The target is a YcfA-like protein: MNMLNARHLKTLSLIFSVPTPSALEWRKIEVLFIALGAKVSEGKGSRVRFEINNVVASFHRPHPDKEAKIYQVRDAKTFLETIGVKP

The starting nanobody, numbered sequentially along its chain: QVQLQESGGGLVQAGGSLRLSCTTSGFTSPIYVLSWFRQAPGEEREFVGEIQAVVGTTRYADSVKGRFTISRDNAKNTFYLQMNSLKTEDTAVYYCARRRPRAGLSVRPEDFDPWGQGTQVTVSS

Structure prediction before any mutation:
């Protein structure tokens, strides 16, 4: 497993920011999860599922907006905390 | 079958240095947090330090801060504990362990699995 690059680390920091950011692009969260080694499963429509160490997080990709909703950033934070990842 | 195995322990004089290795095998999922513990005779296992493997950040118990450094070599599936300025109080069996998923930031030994079998470090005066 490779270390995160500077862009991944920035995304990680933003996910944990207070207050929760409203302008964080969903694409950057997804790229971070993939860089962490998440297994990605596509569902119908906008549904996507990530799995690391038998911990699962499910999301609907935002559309047409590119920014993740605030609750999605909070869910991403919870997923990361559960697997033991923090900035 | 997942395994952690420590190596590199031995006898060293106070003030000396030693590098321990923790080799990982059989893991199909990433190790996100790898921790080092130590246990002196008659004592409970004591947290020494940890590395967040993908972030690269580390943290240490106050008793070893500034003297011990944890690192990783991705190419060798190996984690290291570099121990400098060793003291007789550092004499212990040293273990590497993976924090269980869903254990948060716990440093309690019961929240770790698997454990290595340990390697003895003896610091003589």
């Amino acid at each position: 497993m490779n270390m995160l690059n500077a862009r991944h680390l920035k995304t990680l920091s933003l996910i944990f920011s207070v207050p929760t950011p409203s302008a964080l692009e969903w694409r950057k969260i997804e790229v971070l999860f993939i860089a962490l080694g998440a297994k990605v499963s596509e569902g119908k429509g906008s549904r996507v599922r990530f799995e690391i160490n038998n911990v699962v997080a499910s999301f609907h990709r935002p559309h047409p907006d590119k920014e993740a909703k605030i609750y999605q950033v909070r869910d991403a934070k919870t997923f990361l905390e559960t697997i033991g990842v923090k900035p | 079958q997942v395994q952690l195995q420590e190596s590199g322990g031995g006898l060293v004089q106070a003030g000396g240095s030693l590098r321990l290795s923790c080799t990982t095998s059989g893991f199909t999922s990433p190790i996100y947090v790898l921790s080092w513990f130590r246990q002196a005779p008659g004592e409970e296992r004591e947290f020494v330090g940890e590395i967040q493997a993908v972030v690269g950040t580390t943290r240490y118990a106050d008793s070893v801060k500034g003297r011990f450094t944890i690192s990783r070599d991705n190419a060798k599936n190996t984690f290291y504990l570099q121990m400098n300025s060793l003291k007789t109080e550092d004499t212990a069996v040293y273990y590497c362990a993976r924090r269980r998923p869903r254990a948060g930031l716990s440093v309690r030994p019961e929240d770790f699995d698997p454990w290595g079998q340990g390697t003895q470090v003896t610091v003589s005066s």

Every structure and every effect on binding described here is a computed prediction, not a measurement.

What is your best estimate: does Y32I strengthen, weaken or preserve binding?

Result: It strengthens binding, by this estimate. In the binder's CDR1, Y32 lies against target M1, L36, I52 and V85 and hydrogen-bonds to the L36 backbone. Isoleucine keeps only I52, but binder V55 now reaches target L12, and binder G104 gains a backbone hydrogen bond with target T82. The smaller side chain may let the other loops settle closer. This variant becomes the running best.

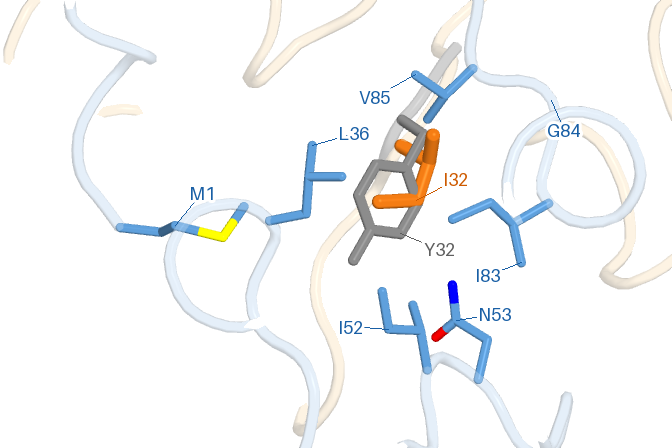
Y32I near target L36, I52 and V85, with the old side chain gray, the new one orange and target residues blue. In every panel, a dashed line is a polar contact in that particular model; the text goes by what most predictions agree on, which may be fewer bonds.

Can V55F be regarded as beneficial for engaging the target?

Result: No, it is predicted to be highly detrimental. The CDR2 valine rests on target L4 and L12, whereas the variant cannot be placed reliably on the target. The ring may be too bulky for this particular pose, so the valine stays.

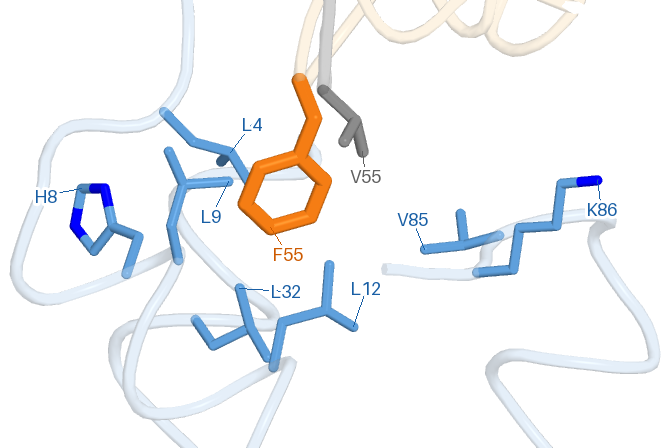
V55F overlaid on the earlier pose, near target L4, L12 and V85.

Should we expect I32H to boost binding?

Result: No, expect a decline. Histidine recovers the tyrosine's contacts with target M1 and V85 and its hydrogen bond to L36, while the binder's recent contacts with target L12 and T82 disappear. A polar ring here seems to gain local contacts at the other loops' expense.

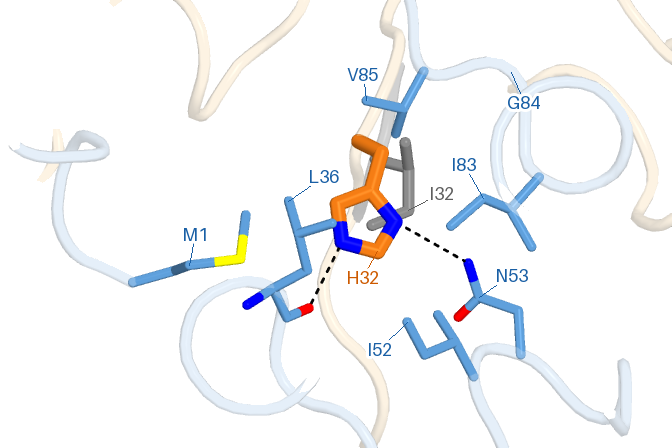
I32H beside target M1, L36, I52 and V85.

Does predicted binding survive A53V+G56D+A103G intact?

Result: No, it weakens in the model. Binder A53 and G56 only graze target M3, and their replacements find no stable partner, while position 103 brushes target T82 either way. Binder V54 also loses its backbone hydrogen bond with target L4. CDR2 may be disturbed, though no single mutation can be blamed.

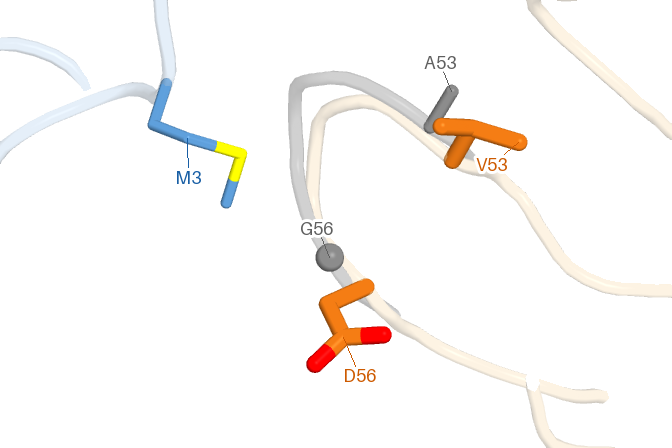
G56D and A53V with target M3.

Would you estimate that V55F+L105D+P109A strengthens, weakens or preserves binding?

Result: It strengthens predicted binding. The pose shifts, and binder F55 lies against target L12, F16, V85, K86 and P87, a largely hydrophobic patch suited to an aromatic ring. In CDR3, D105 replaces leucine's packing against target G84 and K86 with a salt bridge to K86. Binder position 109 makes no lasting contact before or after, and binder I32 moves from target I52 to I83 and G84.

Since V55F alone fares badly, the ring apparently depends on its companion mutations, perhaps through the shifted pose. All three carry forward into the running best.

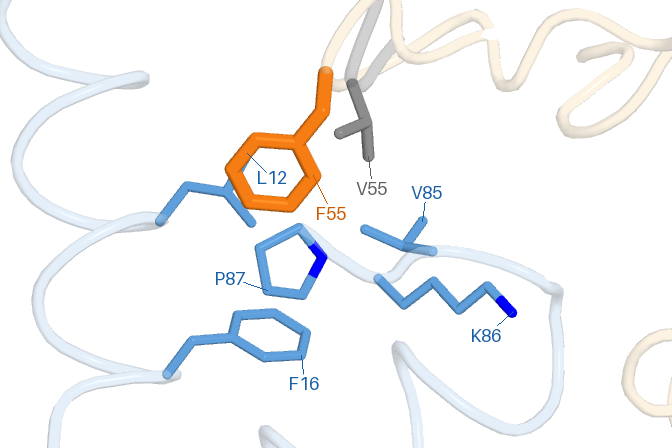
V55F with target L12, F16, V85, K86 and P87, the old binder overlaid on the new pose.

Is P101G beneficial for engaging the target?

Result: No, it is predicted to be inconsequential. The CDR3 proline leans on target V55, whereas glycine forms a backbone hydrogen bond with target N53. Gains and losses here and elsewhere appear to cancel, and the running best keeps proline.

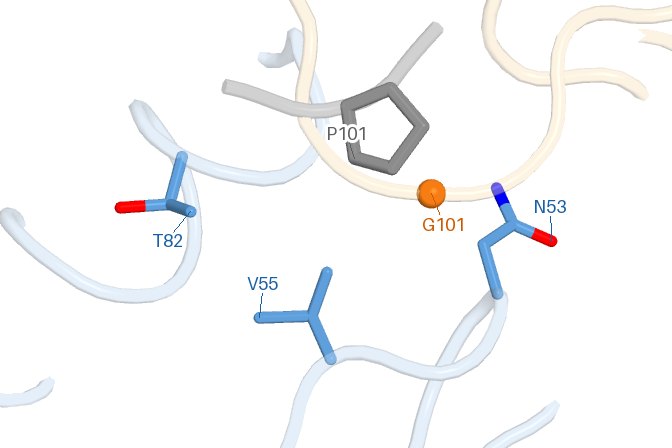
P101G near target N53, V55 and T82.

Is P30I likely to boost binding?

Result: No, a decline is expected. Binder P30 touches target M1 and I52, and its backbone hydrogen-bonds to N53. Isoleucine exchanges these for target L36, and neighbouring binder S29 loses its packing against N53. Proline's rigidity may hold CDR1 in a useful shape.

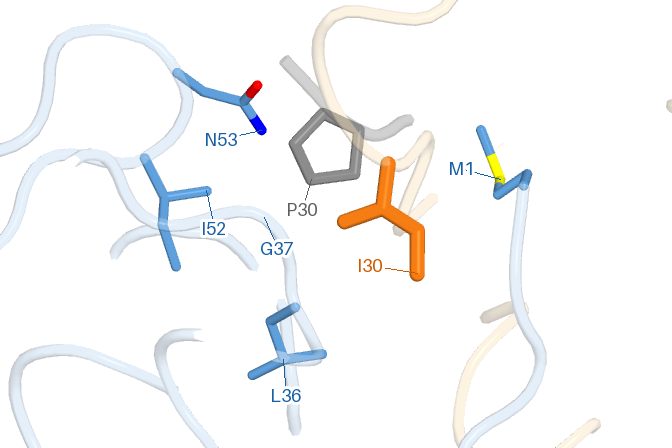
P30I among target M1, L36, I52 and N53.

Does modelled binding come through A53T intact?

Result: Yes, and it is predicted to improve greatly. Neither alanine nor threonine at this CDR2 position stays in contact with the target. Adjacent binder V54 gains target L12, while binder V33 and R102 lose target G84 and V55, respectively. Threonine may adjust the loop's shape, but the contacts do not explain so large a gain. A53T joins the running best.

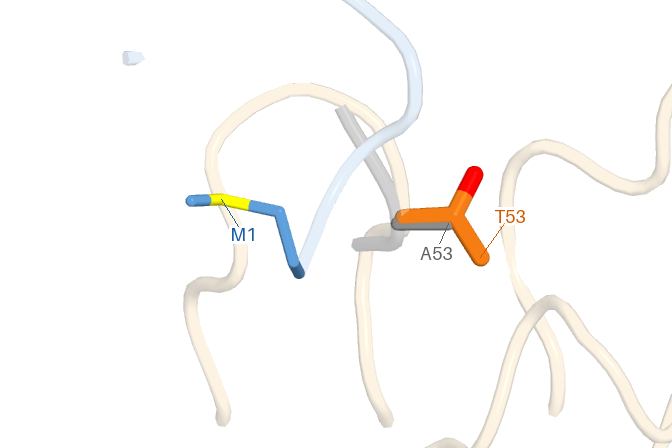
A53T with target M1.

By your estimate, does P30W strengthen, weaken or preserve binding?

Result: It weakens binding, as computed. Tryptophan gives up target I52 to spread across N2, M3, L4 and L36 and hydrogen-bond to the A35 backbone. Meanwhile, binder S29 loses its hold on target N53. The broader footprint apparently fails to repay the disturbance to CDR1.

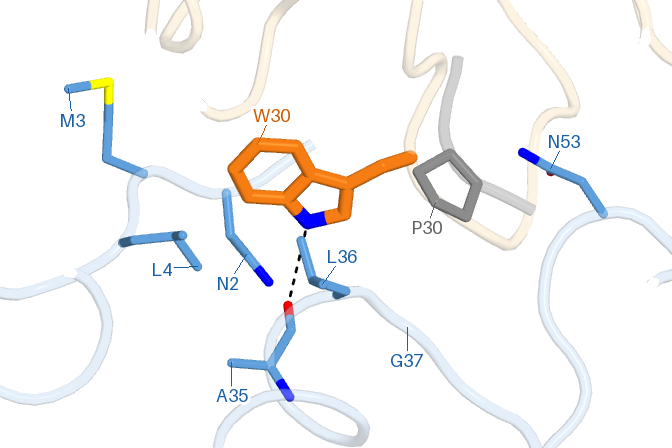
P30W beside target N2, M3, L4, A35 and L36.

Can we regard I32L as beneficial?

Result: No, it is strongly detrimental in the prediction. Leucine keeps target I83 and V85 but loses G84, and binder S29, Q52 and V54 each give up an interaction. The two side chains are isomers, so the position of the branch probably matters to the fit.

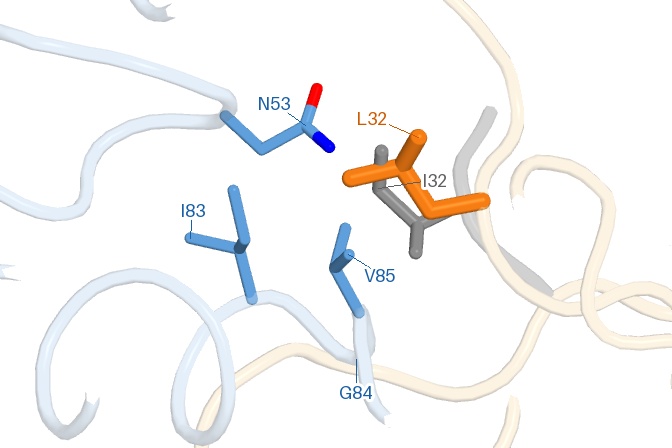
I32L against target I83, G84 and V85.

Should we expect a boost from I32L+T57N+R102K?

Result: No, expect a steep decline. Binder L32 again misses target G84. In CDR2, N57 hydrogen-bonds to the backbone of target K86 and P87, which threonine merely skims. In CDR3, K102 preserves arginine's interactions with target T82 and adds target V55. I32L could account for the decline, and the other mutations do not rescue it.

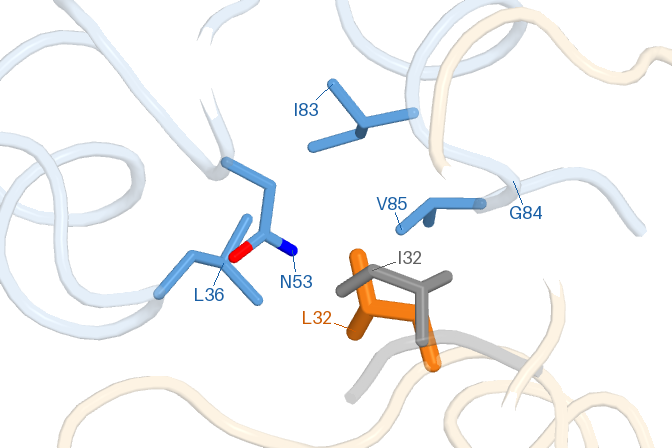
I32L near target L36, I83, G84 and V85.

Does predicted binding survive V54I intact?

Result: No, it is computed to weaken. Binder V54 fits against target L12, L36 and V85. Isoleucine loses L12 despite being larger, and binder Q52 slips off target V85. This hydrophobic spot seems to have little room for an extra carbon.

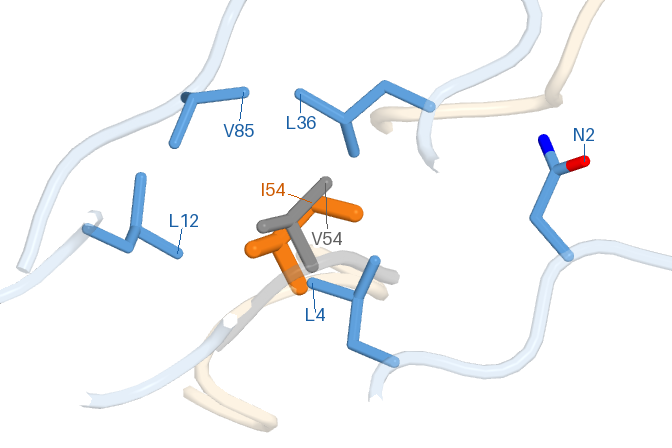
V54I among target L12, L36 and V85.

What is your estimate for T28Q+F55V+P101H: stronger, weaker or unchanged binding?

Result: Much weaker, by this estimate. Valine retains only target P87 from the patch that binder F55 covers. Binder Q28 just reaches target K39 where threonine has no regular partner, and H101 touches target V55 as proline does. Losing the ring is a plausible cause, although this variant does not isolate it.

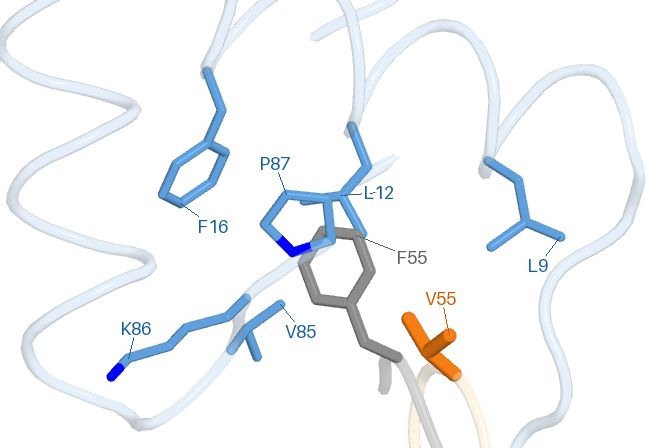
F55V with target L12, F16, V85, K86 and P87.

Would R102S benefit engagement of the target?

Result: No, it is modelled as very detrimental. Binder R102 lies against target T82, and their backbones share a hydrogen bond. Serine makes only faint contact with target T82 and V55, and CDR1 loses contacts with target I52 and N53. A long side chain may help keep the backbones paired, as lysine also preserves that bond.

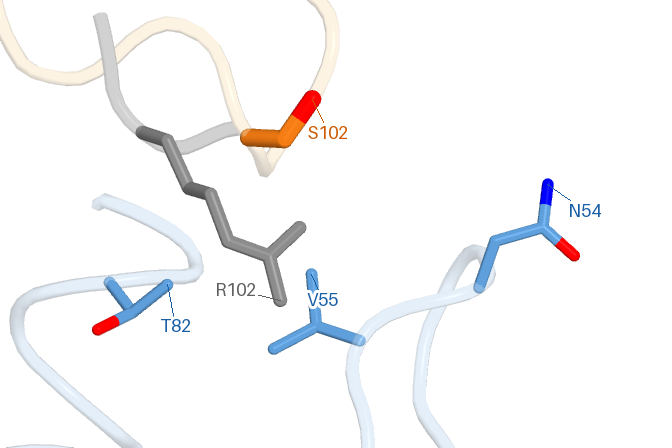
R102S near target N54, V55 and T82.

Do you expect S29Y+P30L+D105W to boost binding?

Result: No, a large drop is predicted. Binder Y29 still touches target N53 but lacks serine's hydrogen bond, and L30 meets target L36 instead of I52. Binder W105 can rest against target K86 but cannot pair with its charge. The lost polar interactions may matter, though their effects cannot be separated from the loss of proline.

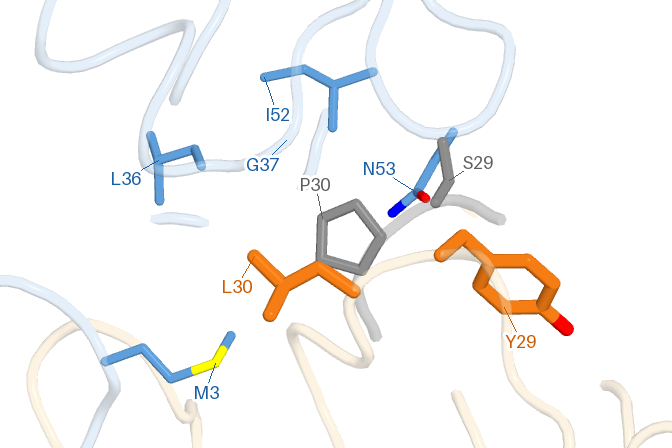
P30L and S29Y beside target L36, I52 and N53.

Does modelled binding withstand Q52D?

Result: No, it is predicted to weaken sharply. In CDR2, Q52 contacts target V85 and hydrogen-bonds to the K86 backbone. Aspartate hardly reaches K86, and binder V54 and F55 lose some hydrophobic contacts. Glutamine's length and amide seem more useful here than a negative charge near the lysine.

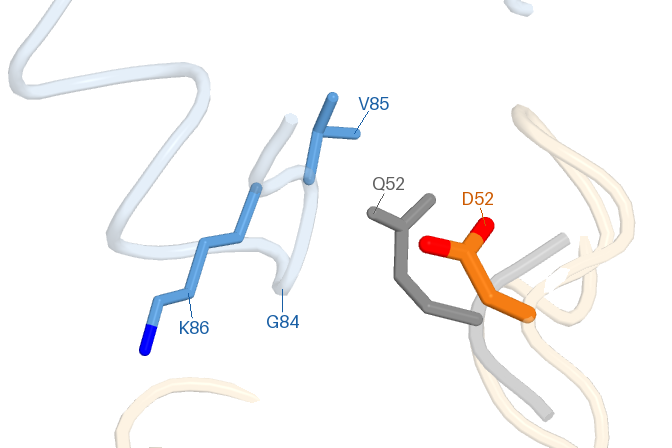
Q52D with target G84, V85 and K86.

Would you estimate that P101M strengthens, weakens or preserves binding?

Result: It weakens binding greatly, by this estimate. Methionine keeps proline's contact with target V55 and adds target N53 and I83, so the contacts do not explain the drop. Since glycine is tolerated in an earlier variant, bulk is a likelier problem than lost rigidity.

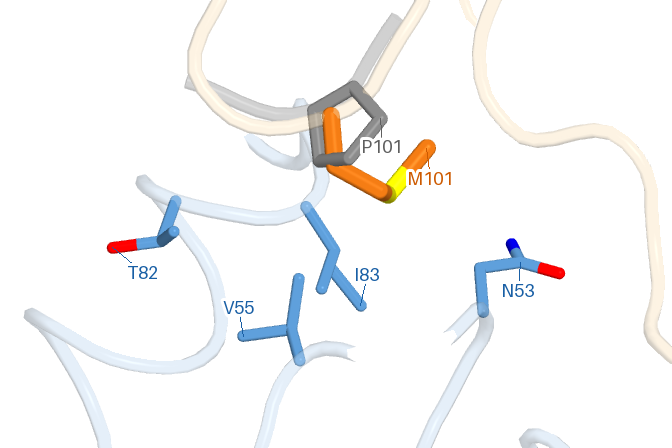
P101M among target N53, V55, T82 and I83.

Can F55P be counted as beneficial?

Result: No, it is predicted to be detrimental. Proline keeps target P87 but loses L12, F16, V85 and K86, and binder Q52 loses its hydrogen bond to target K86. This suggests that the ring is valuable in the present pose, although proline may also distort CDR2.

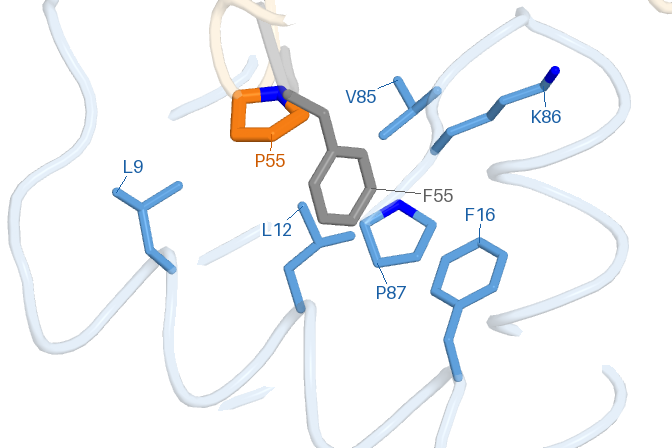
F55P near target L12, F16, V85, K86 and P87.

The best design overall carries Y32I+A53T+V55F+L105D+P109A, has a confidently modelled interface and is predicted to bind far better than the start: QVQLQESGGGLVQAGGSLRLSCTTSGFTSPIIVLSWFRQAPGEEREFVGEIQTVFGTTRYADSVKGRFTISRDNAKNTFYLQMNSLKTEDTAVYYCARRRPRAGDSVRAEDFDPWGQGTQVTVSS

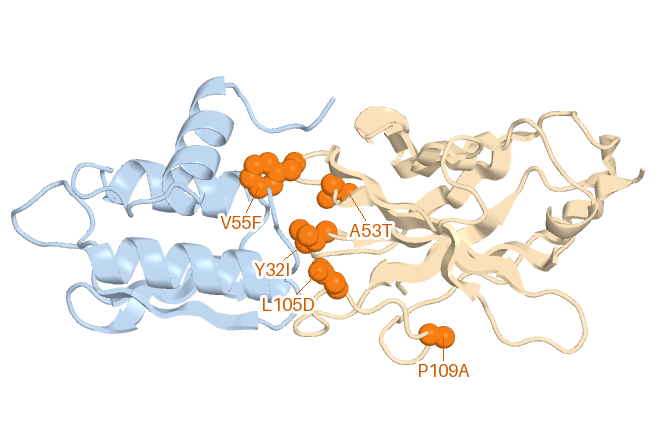
The final complex, with the target pale blue, the binder pale orange and side chains that differ from the start as orange spheres.

What, then, does this target want from a binder? The predictions favor a closely fitted hydrophobic centre: binder I32 against target I83, G84 and V85, binder V54 against target L12, L36 and V85, and binder F55 across the patch around target F16 and P87. That ring is favored in the shifted pose, accompanied by binder A109 and by D105, which pairs with target K86. Threonine is strongly preferred to alanine at binder position 53, apparently for indirect reasons.

Around this centre, the predictions favor hydrogen bonds involving backbone atoms: binder S29 and P30 with target N53, binder Q52 with target K86, and the long binder R102 with target T82. In the binder, they disfavor polar rings or leucine at 32, larger side chains at 30, 54 and 101, and shorter ones at 52 and 102, even where a replacement touches more of the target.